Designing an antibody Fv against an AHH domain-containing protein

The surface covered by this antibody Fv lay on a pair of helices and their short connecting loop, near the C-terminal end of an AHH domain-containing protein from Bacillota. It mixed charged side chains with nonpolar ones.

Target sequence: MGDPPKDMYDPHAHHIVFKKGNGKAQKELVKEGQEILKEYDIDPILGLENLVWAPNRVKGQHGIEALRNVVDNLKKVRDAGGDRDDILEMLNKLGDIAKRRK

Starting Fv: VH: EVQLVESGGGLVQPGGSLRLSCAASGFTFSDYSYHWVRQAPGKGLEWVAGIKVSNSRTYYADSVKGRFTISADTSKNTAYLQMNSLRAEDTAVYYCARLEKYRYGYTSYWGQGTLVTVSS VL: DIQMTQSPSSLSASVGDRVTITCRASQFVFESDLAWYQQKPGKAPKLLIYGASTLQSGVPSRFSGSGSGTDFTLTISSLQPEDFATYYCQQIFVHPFTFGQGTKVEIK

This is the structural model for those sequences.
């Protein structure tokens, strides 16, 4: 991970595919996303590939729409026959989205 | 100034071998991926092989798997395409290209191409 | 493998015409990984558009791109004599990074 960006407001280590979900729908998405990561030999909890520094208290950062976007894009890579590098590149893009402030 | 210069093309008999080189300058070589794209006379572009230098992962089109090997030498800022068991259908201009894939995937820099002719 | 199919394979048009070239992917392609290239005879390809719709620096504004998913379009709003070339789409979403078969544009 390294040090958090110095200009980032109140940074925290954020799981791109969430560690846990709130409620049935979010829990199912978390399970689905974590299964994709495991298929590609990425530890969903401890793997640095699924972690990014992100600012705290970003609206919707931990919401079901954000999680659905993550899982849907990982599925698209897998369904197209992508390899581990393709999944890692998608995680980089999704991590950039998670760390933006607006 | 970013430059990619291909070399090593020529005339070779079927079953023969050639090694193409792609000398890179004007940027940090190990930061990028490189791929070879070929174009048979009068035909379209065909992606052939790619290498991500940072982790040495290589990728091949089905048409060349088992016959071609892509590699990179960071001490010489050069990517290579070793072509073995050459066939007439491998006759083409071979372009070396630098791949961008941070936020967007595209190829912004191409070499001038080197001609490979496979003929008896 | 994702197949990229361009339409038409060739066309003839007059200076000033609006030209539309389509590129269809056999599977979903993320628009950030769709690029268009121009190639003139005897020369290496030149990047026109990346991210499906973003013009590369130095490319005239008469070129535009659009699309997402499986359907992408390159448009030349007012064809110029220097636009005589072959145009290619490429997906850089998943390996192998396939090209369309090309569209040859001829100026009358």
């Amino acid at each position: 991970m390294g040090d958090p960006p110095k200009d980032m407001y109140d940074p925290h280590a954020h799981h791109i595919v969430f560690k846990k979900g709130n409620g049935k729908a979010q829990k199912e998405l978390v399970k689905e996303g974590q299964e994709i990561l495991k298929e590609y030999d990425i530890d969903p909890i401890l793997g640095l590939e699924n972690l990014v520094w992100a600012p705290n208290r970003v609206k919707g950062q931990h919401g079901i729409e954000a999680l659905r976007n993550v899982v849907d894009n990982l599925k698209k890579v897998r369904d197209a026959g992508g390899d581990r590098d393709d999944i890692l590149e998608m995680l980089n893009k999704l991590g950039d989205i998670a760390k933006r402030r607006k | 100034e970013v430059q990619l210069v291909e070399s090593g093309g020529g005339l070779v008999q079927p079953g023969g071998s050639l090694r193409l080189s792609c000398a890179a300058s004007g940027f940090t070589f190990s930061d990028y991926s490189y791929h070879w794209v070929r174009q048979a006379p009068g035909k379209g572009l065909e992606w052939v092989a790619g290498i991500k230098v940072s982790n040495s992962r290589t990728y091949y089109a089905d048409s060349v798997k088992g016959r071609f090997t892509i590699s990179a030498d960071t001490s010489k800022n050069t990517a290579y395409l070793q072509m073995n068991s050459l066939r007439a259908e491998d006759t083409a201009v071979y372009y070396c290209a630098r791949l961008e894939k941070y936020r967007y995937g595209y190829t912004s820099y191409w070499g001038q191409g080197t001609l490979v002719t496979v003929s008896s | 493998d994702i197949q990229m199919t361009q339409s038409p394979s060739s066309l003839s048009a007059s200076v000033g015409d609006r030209v539309t070239i389509t590129c269809r992917a056999s599977q979903f392609v993320f628009e950030s990984d769709l690029a268009w290239y121009q190639q003139k005879p005897g020369k290496a390809p030149k990047l026109l558009i990346y991210g499906a719709s973003t013009l590369q620096s130095g490319v005239p504004s008469r070129f535009s791109g659009s699309g997402s998913g499986t359907d992408f379009t390159l448009t030349i709003s007012s064809l110029q004599p220097e636009d005589f070339a072959t145009y290619y789409c490429q997906q850089i979403f998943v390996h192998p990074f396939t090209f369309g078969q090309g569209t040859k544009v001829e100026i009358k």

All structures and outcomes here were computed, by predicting each complex and assessing its interface, and none was measured. Numbering is sequential along each chain and follows no antibody scheme. Binder residues are marked VH or VL, and unmarked residues belong to the target.

In the starting model, VH Lys52 and VH Arg57 formed salt bridges with Glu89 and Asp85, respectively, while VL Asp33 paired with Lys93. VL Phe30 lay against Asn73, Met90 and Lys93, and VL Phe93 covered Lys76, Val77 and Ala80. Each candidate was compared with the incumbent, meaning the best design up to that point.

The first candidate combined VH Ser54→Lys with VL Phe30→Tyr and was predicted to bind more tightly. Neither side chain at VH 54 made a lasting contact with the target. VL Tyr30 kept its ring against Met90 and Lys93 but no longer met Asn73. These contacts did not explain the gain, and neither mutation could be credited alone. Both were carried forward.

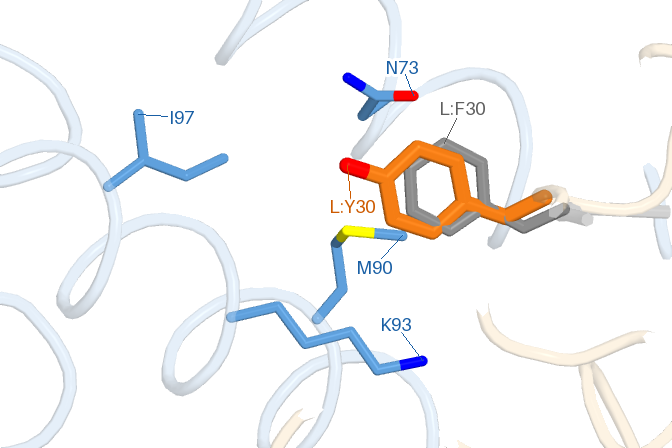
VL Phe30→Tyr, with the old side chain in gray, the new one in orange, and target residues Asn73, Met90, Lys93 and Ile97 in blue. These views use one predicted model apiece and draw its polar contacts as dashes; the text goes by what most predictions agree on, which may be fewer bonds.

With VL Pro96→His, predicted affinity increased, and this candidate became the incumbent. The proline had made no consistent contact and the histidine only grazed Ala80, but the Fv shifted on the target. VH Lys52 traded its salt bridge with Glu89 for one with Asp83, and VH Asn55 gained a hydrogen bond to Asp83 as VH Tyr59 lost one. VH Arg57 gave up a salt bridge with Asp83 and bonded to the Gly81 backbone. The benefit probably came from this repositioning more than from the histidine's own contact.

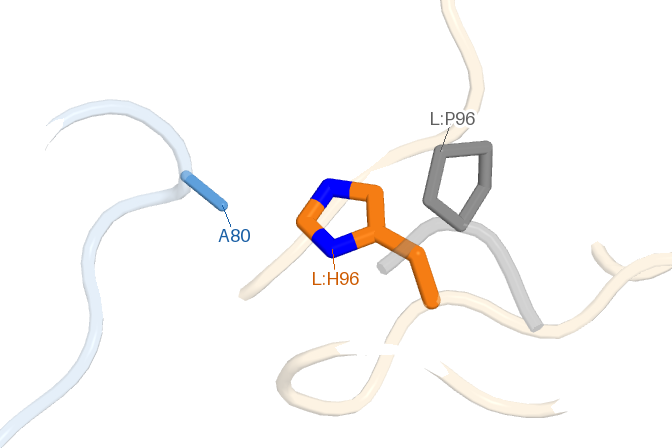
VL Pro96→His beside Ala80, with the old binder superimposed on the new pose.

VH Val53→Ala left predicted affinity essentially unchanged. Neither residue engaged the target from this CDR-H2 position, so trimming the side chain apparently removed nothing the interface used. The incumbent stayed.

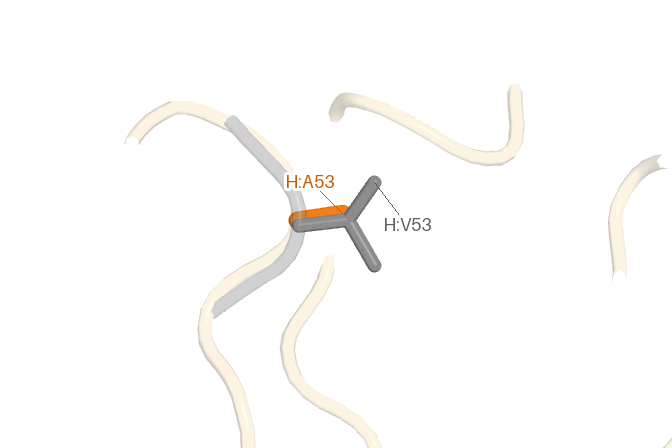
VH Val53→Ala, with no target residue near enough to be drawn.

A candidate carrying VH Arg57→Glu, VH Arg103→Pro and VL Tyr30→Trp was predicted to bind about as tightly as the incumbent and was not kept. The larger VL Trp30 reached Leu94 and Ile97 as well as Met90 and Lys93. However, VH Glu57 lost the arginine's hydrogen bonds to the Gly81 and Gly82 backbone and put a negative charge near Asp83 and Asp86. VH Pro103 gave up only a glancing contact with Glu89, and elsewhere VH Lys54 gained a salt bridge with Asp85. Gains and losses may have cancelled, although their separate sizes were unknown.

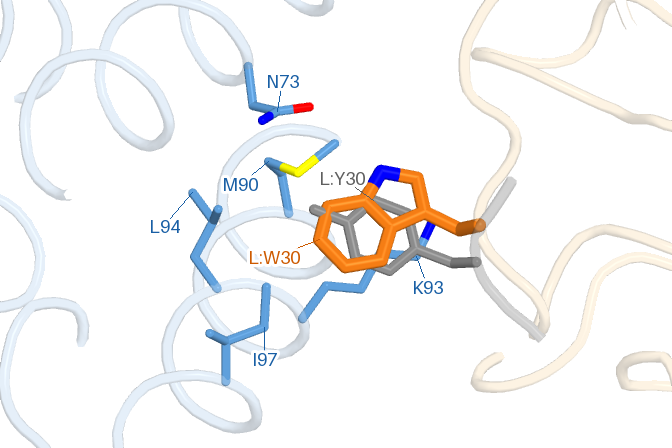
VL Tyr30→Trp among Asn73, Met90, Lys93, Leu94 and Ile97.

VL Phe97→Trp made no appreciable difference to predicted binding. Although this position belongs to CDR-L3, neither ring stayed in contact with the target, so the added bulk presumably had nothing to bury. The phenylalanine was retained.

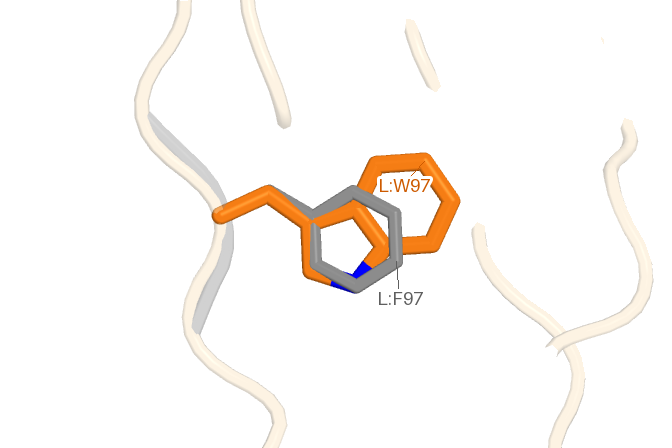
VL Phe97→Trp, with no target residue within drawing range.

After VL Val94→Phe, predicted affinity decreased sharply. The valine had fitted against Val77, Ala80 and Asp86, whereas the mutant Fv could not be placed reliably on the target, leaving no new contacts to interpret. A plausible reading was that the space suited a compact side chain and could not accept a ring. The valine stayed.

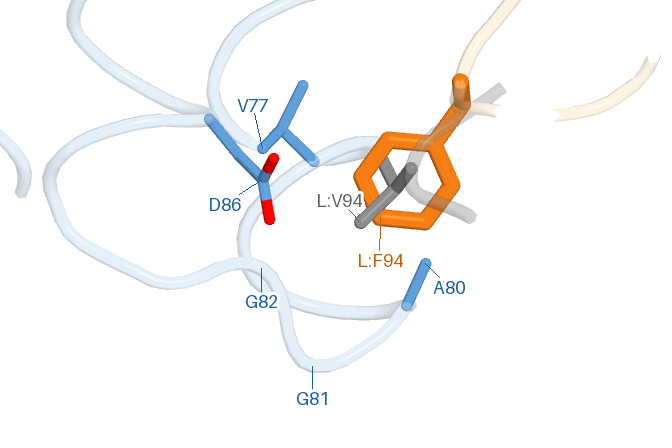
VL Val94→Phe near Val77, Ala80, Gly81, Gly82 and Asp86.

The VL Tyr30→Val candidate was predicted to bind much more weakly and was dropped. Tyrosine had spanned Met90 and Lys93, but valine reached only Lys93. VH Tyr59 also lost its hydrogen bond to the Gly81 backbone, and a new salt bridge between VH Arg103 and Asp96 did not compensate. Valine was probably too short to cover the nonpolar surface of the methionine.

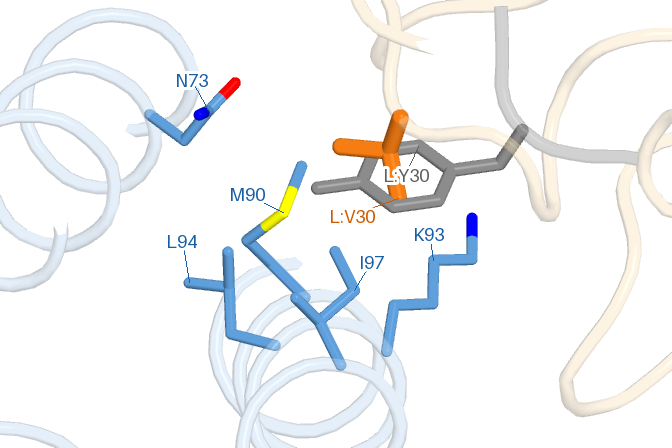
VL Tyr30→Val with Asn73, Met90, Lys93, Leu94 and Ile97.

VH Lys52→Gln decreased predicted affinity, so the incumbent held. Lysine had formed salt bridges with Asp83 and Asp85, while the neutral glutamine merely brushed Asp83. Hydrogen bonds from VH Arg57 to the Gly82 backbone and from VH Tyr59 to the Gly81 backbone disappeared too. This suggested that the positive charge both complemented the acidic patch and helped hold CDR-H2 against the target loop.

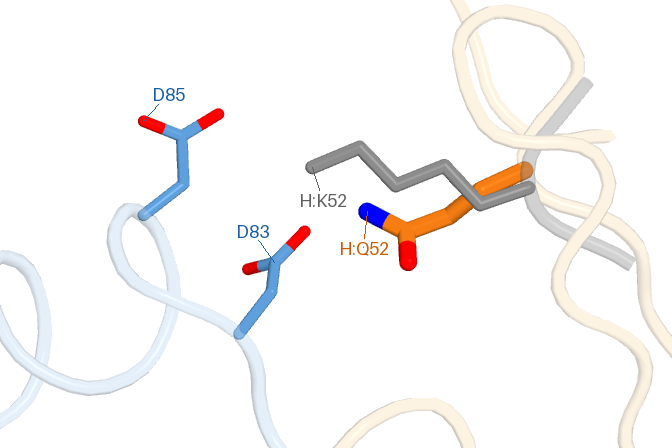
VH Lys52→Gln next to Asp83 and Asp85.

Together, VH Gly105→Gln, VL Tyr30→Phe and VL His95→Gln increased predicted affinity, and all three entered the incumbent. The restored VL Phe30 regained Asn73 while keeping Met90 and Lys93. Neither glutamine held a contact with the target, and the hydrogen bond from VL His95 to Asp86 was lost. Elsewhere, VH Lys54 formed a salt bridge with Asp85, and VH Arg103 paired with Glu89 and Asp96. Better charge pairing may have driven the improvement, but it could not be assigned to any one mutation.

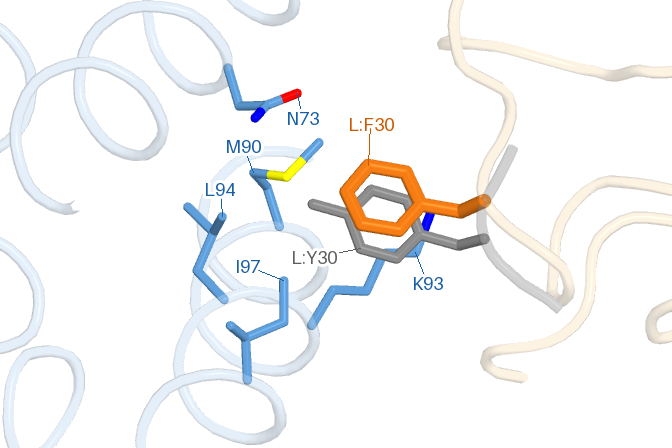
VL Tyr30→Phe alongside Asn73, Met90, Lys93, Leu94 and Ile97.

Pairing VH Arg103→Met with VL Phe93→Lys gave a candidate predicted to bind far more weakly. The uncharged methionine lost the salt bridges to Glu89 and Asp96 and only skimmed Glu89, Asn92 and Lys93. VL Lys93 kept none of the ring's packing against Lys76, Val77 and Ala80, and VL His96 came away from Ala80. Charge pairing and nonpolar burial were lost together, so their shares of the damage were unclear. Neither mutation was kept.

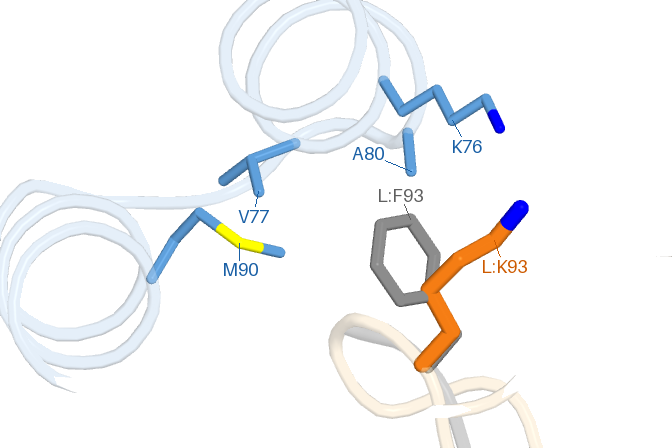
VL Phe93→Lys facing Lys76, Val77, Ala80 and Met90.

With VL Phe30→Leu, the Fv was predicted to bind more weakly. Leucine still met Met90 but lost Asn73 and Lys93, and new hydrogen bonds to Lys93 from VL Ser32 and the VH Arg103 backbone did not make up the difference. Hydrophobicity alone seemed insufficient here, perhaps because a broad ring can cover the methionine and the lysine's aliphatic stem at once. The incumbent kept its phenylalanine.

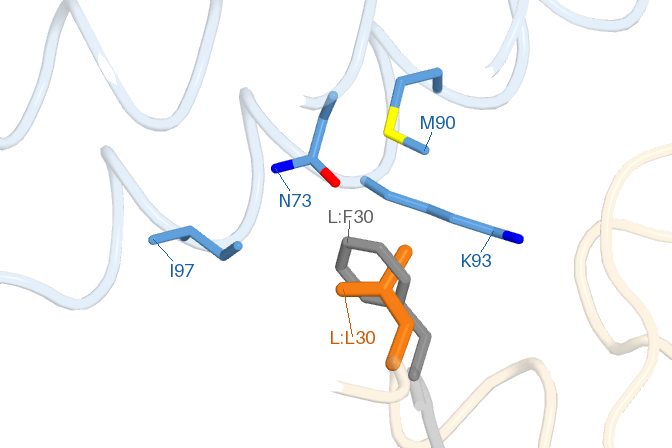
VL Phe30→Leu near Asn73, Met90, Lys93 and Ile97.

VL Phe93→Val lowered predicted affinity and was not adopted. Where the ring had covered Lys76, Val77 and Ala80, valine made no persistent contact, presumably for lack of reach. VL Phe30 picked up Leu94 and Ile97, and VH Arg103 settled against Glu89, which may have softened the loss. As a single mutation, this gave direct support for a contribution from VL Phe93.

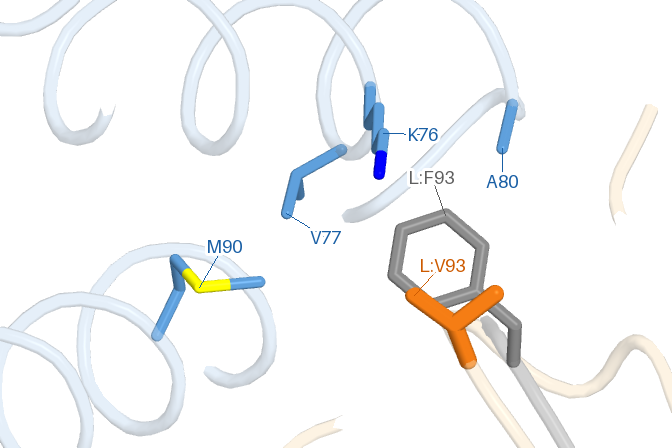
VL Phe93→Val with Lys76, Val77, Ala80 and Met90.

For the combination of VH Lys52→Asn, VL Gln27→Leu and VL Val94→Tyr, predicted affinity decreased greatly, and the incumbent remained. Beforehand, VH Lys52 had paired with Asp83 and Asp85, VL Gln27 had lightly touched Lys76, and VL Val94 had rested against Val77 and Ala80. No dependable arrangement of the mutant complex emerged. The result agreed with the earlier costs of neutralizing VH 52 and placing a ring at VL 94, but revealed little about VL 27.

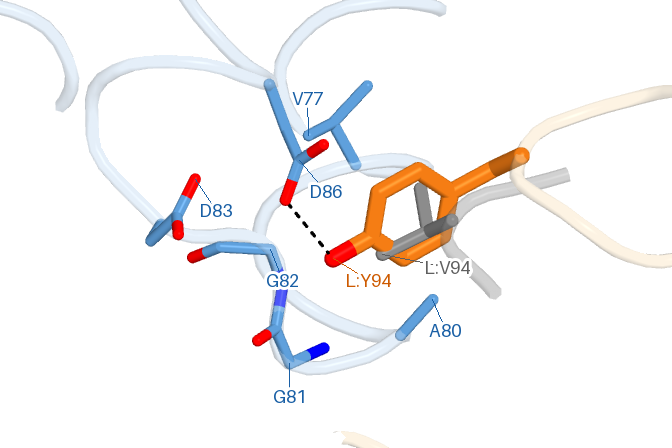
VL Val94→Tyr beside Val77, Ala80, Gly81, Gly82, Asp83 and Asp86.

The candidate with VH Arg57→Val, VH Arg103→Lys and VL Phe30→Pro was predicted to bind much more weakly and was discarded. It sat on the target in a different orientation. VH Val57 touched Ala80 and Gly81, but its side chain could not replace the arginine's hydrogen bonds to the loop backbone. VH Lys103 lost the salt bridges to Glu89 and Asp96 despite keeping the charge, and VL Pro30 met Lys93 and Ile97 while losing Asn73 and Met90. With so much rearranged, no single cause could be identified.

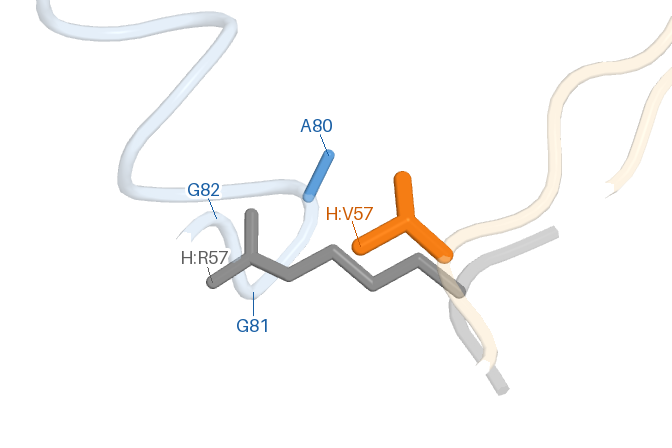
VH Arg57→Val near Ala80, Gly81 and Gly82, with the old binder superimposed on the new pose.

VH Arg57→Gly plus VL Phe93→Trp produced a large decrease in predicted affinity, and neither was carried forward. Glycine removed the hydrogen bonds to the Gly81 and Gly82 backbone and the contact with Asp83, while VH Tyr59 lost its packing against Gly81. Tryptophan kept Lys76 and Val77 but exchanged Ala80 for Met90, and VL His96 also lost Ala80. A looser hold around the loop was a likely cause, though the bigger ring was never tested alone.

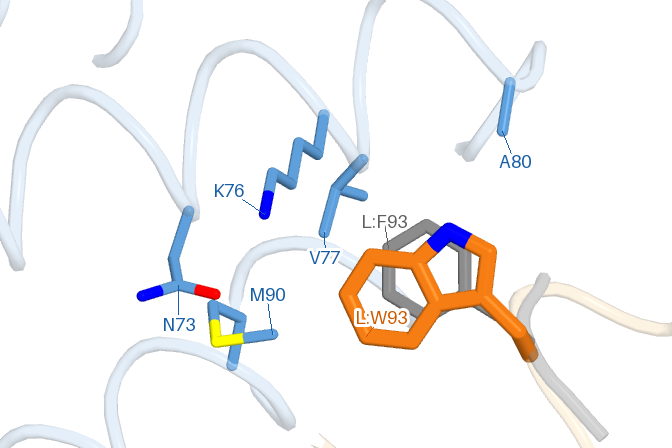
VL Phe93→Trp among Asn73, Lys76, Val77, Ala80 and Met90.

The best design overall was the ninth candidate, which differed from the start by VH Ser54→Lys, VH Gly105→Gln, VL His95→Gln and VL Pro96→His. It was predicted to bind much more tightly than the starting Fv, with moderate confidence in the modelled interface.

Final Fv: VH: EVQLVESGGGLVQPGGSLRLSCAASGFTFSDYSYHWVRQAPGKGLEWVAGIKVKNSRTYYADSVKGRFTISADTSKNTAYLQMNSLRAEDTAVYYCARLEKYRYQYTSYWGQGTLVTVSS VL: DIQMTQSPSSLSASVGDRVTITCRASQFVFESDLAWYQQKPGKAPKLLIYGASTLQSGVPSRFSGSGSGTDFTLTISSLQPEDFATYYCQQIFVQHFTFGQGTKVEIK

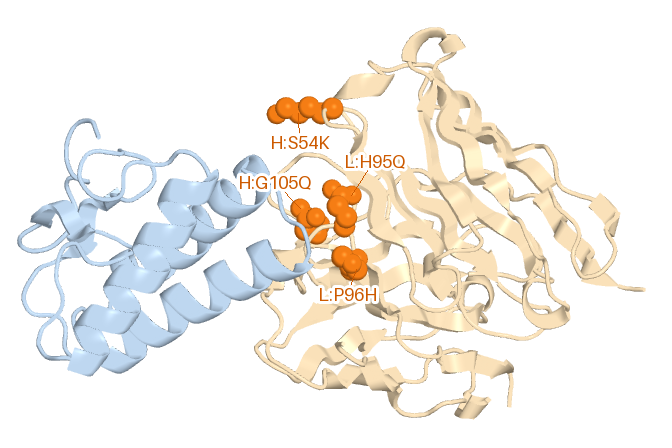
The whole final complex, with the target in pale blue, the binder in pale orange, and side chains that differ from the start as orange spheres.

Against this target, the predictions favored positive VH side chains facing the acidic residues: VH Lys52 at Asp83 and Asp85, VH Lys54 at Asp85, and VH Arg103 at Glu89 and Asp96. Of these, only VH Lys52 was tested in isolation. The preferred model also held the target loop through hydrogen bonds from VH Asn55, VH Arg57 and VH Tyr59, and matched Lys93 with the acidic VL Asp33.

For the nonpolar surface, the predictions favored an aromatic ring at VL 30 over Met90 and Lys93, phenylalanine at VL 93 over Lys76, Val77 and Ala80, a compact valine at VL 94, and histidine over proline at VL 96. The mutations tried at VH 53 and VL 97 made little difference. The changes to avoid, on this computed evidence, were neutralizing VH Lys52, replacing the rings at VL 30 or VL 93 with smaller aliphatic side chains, and putting an aromatic residue at VL 94.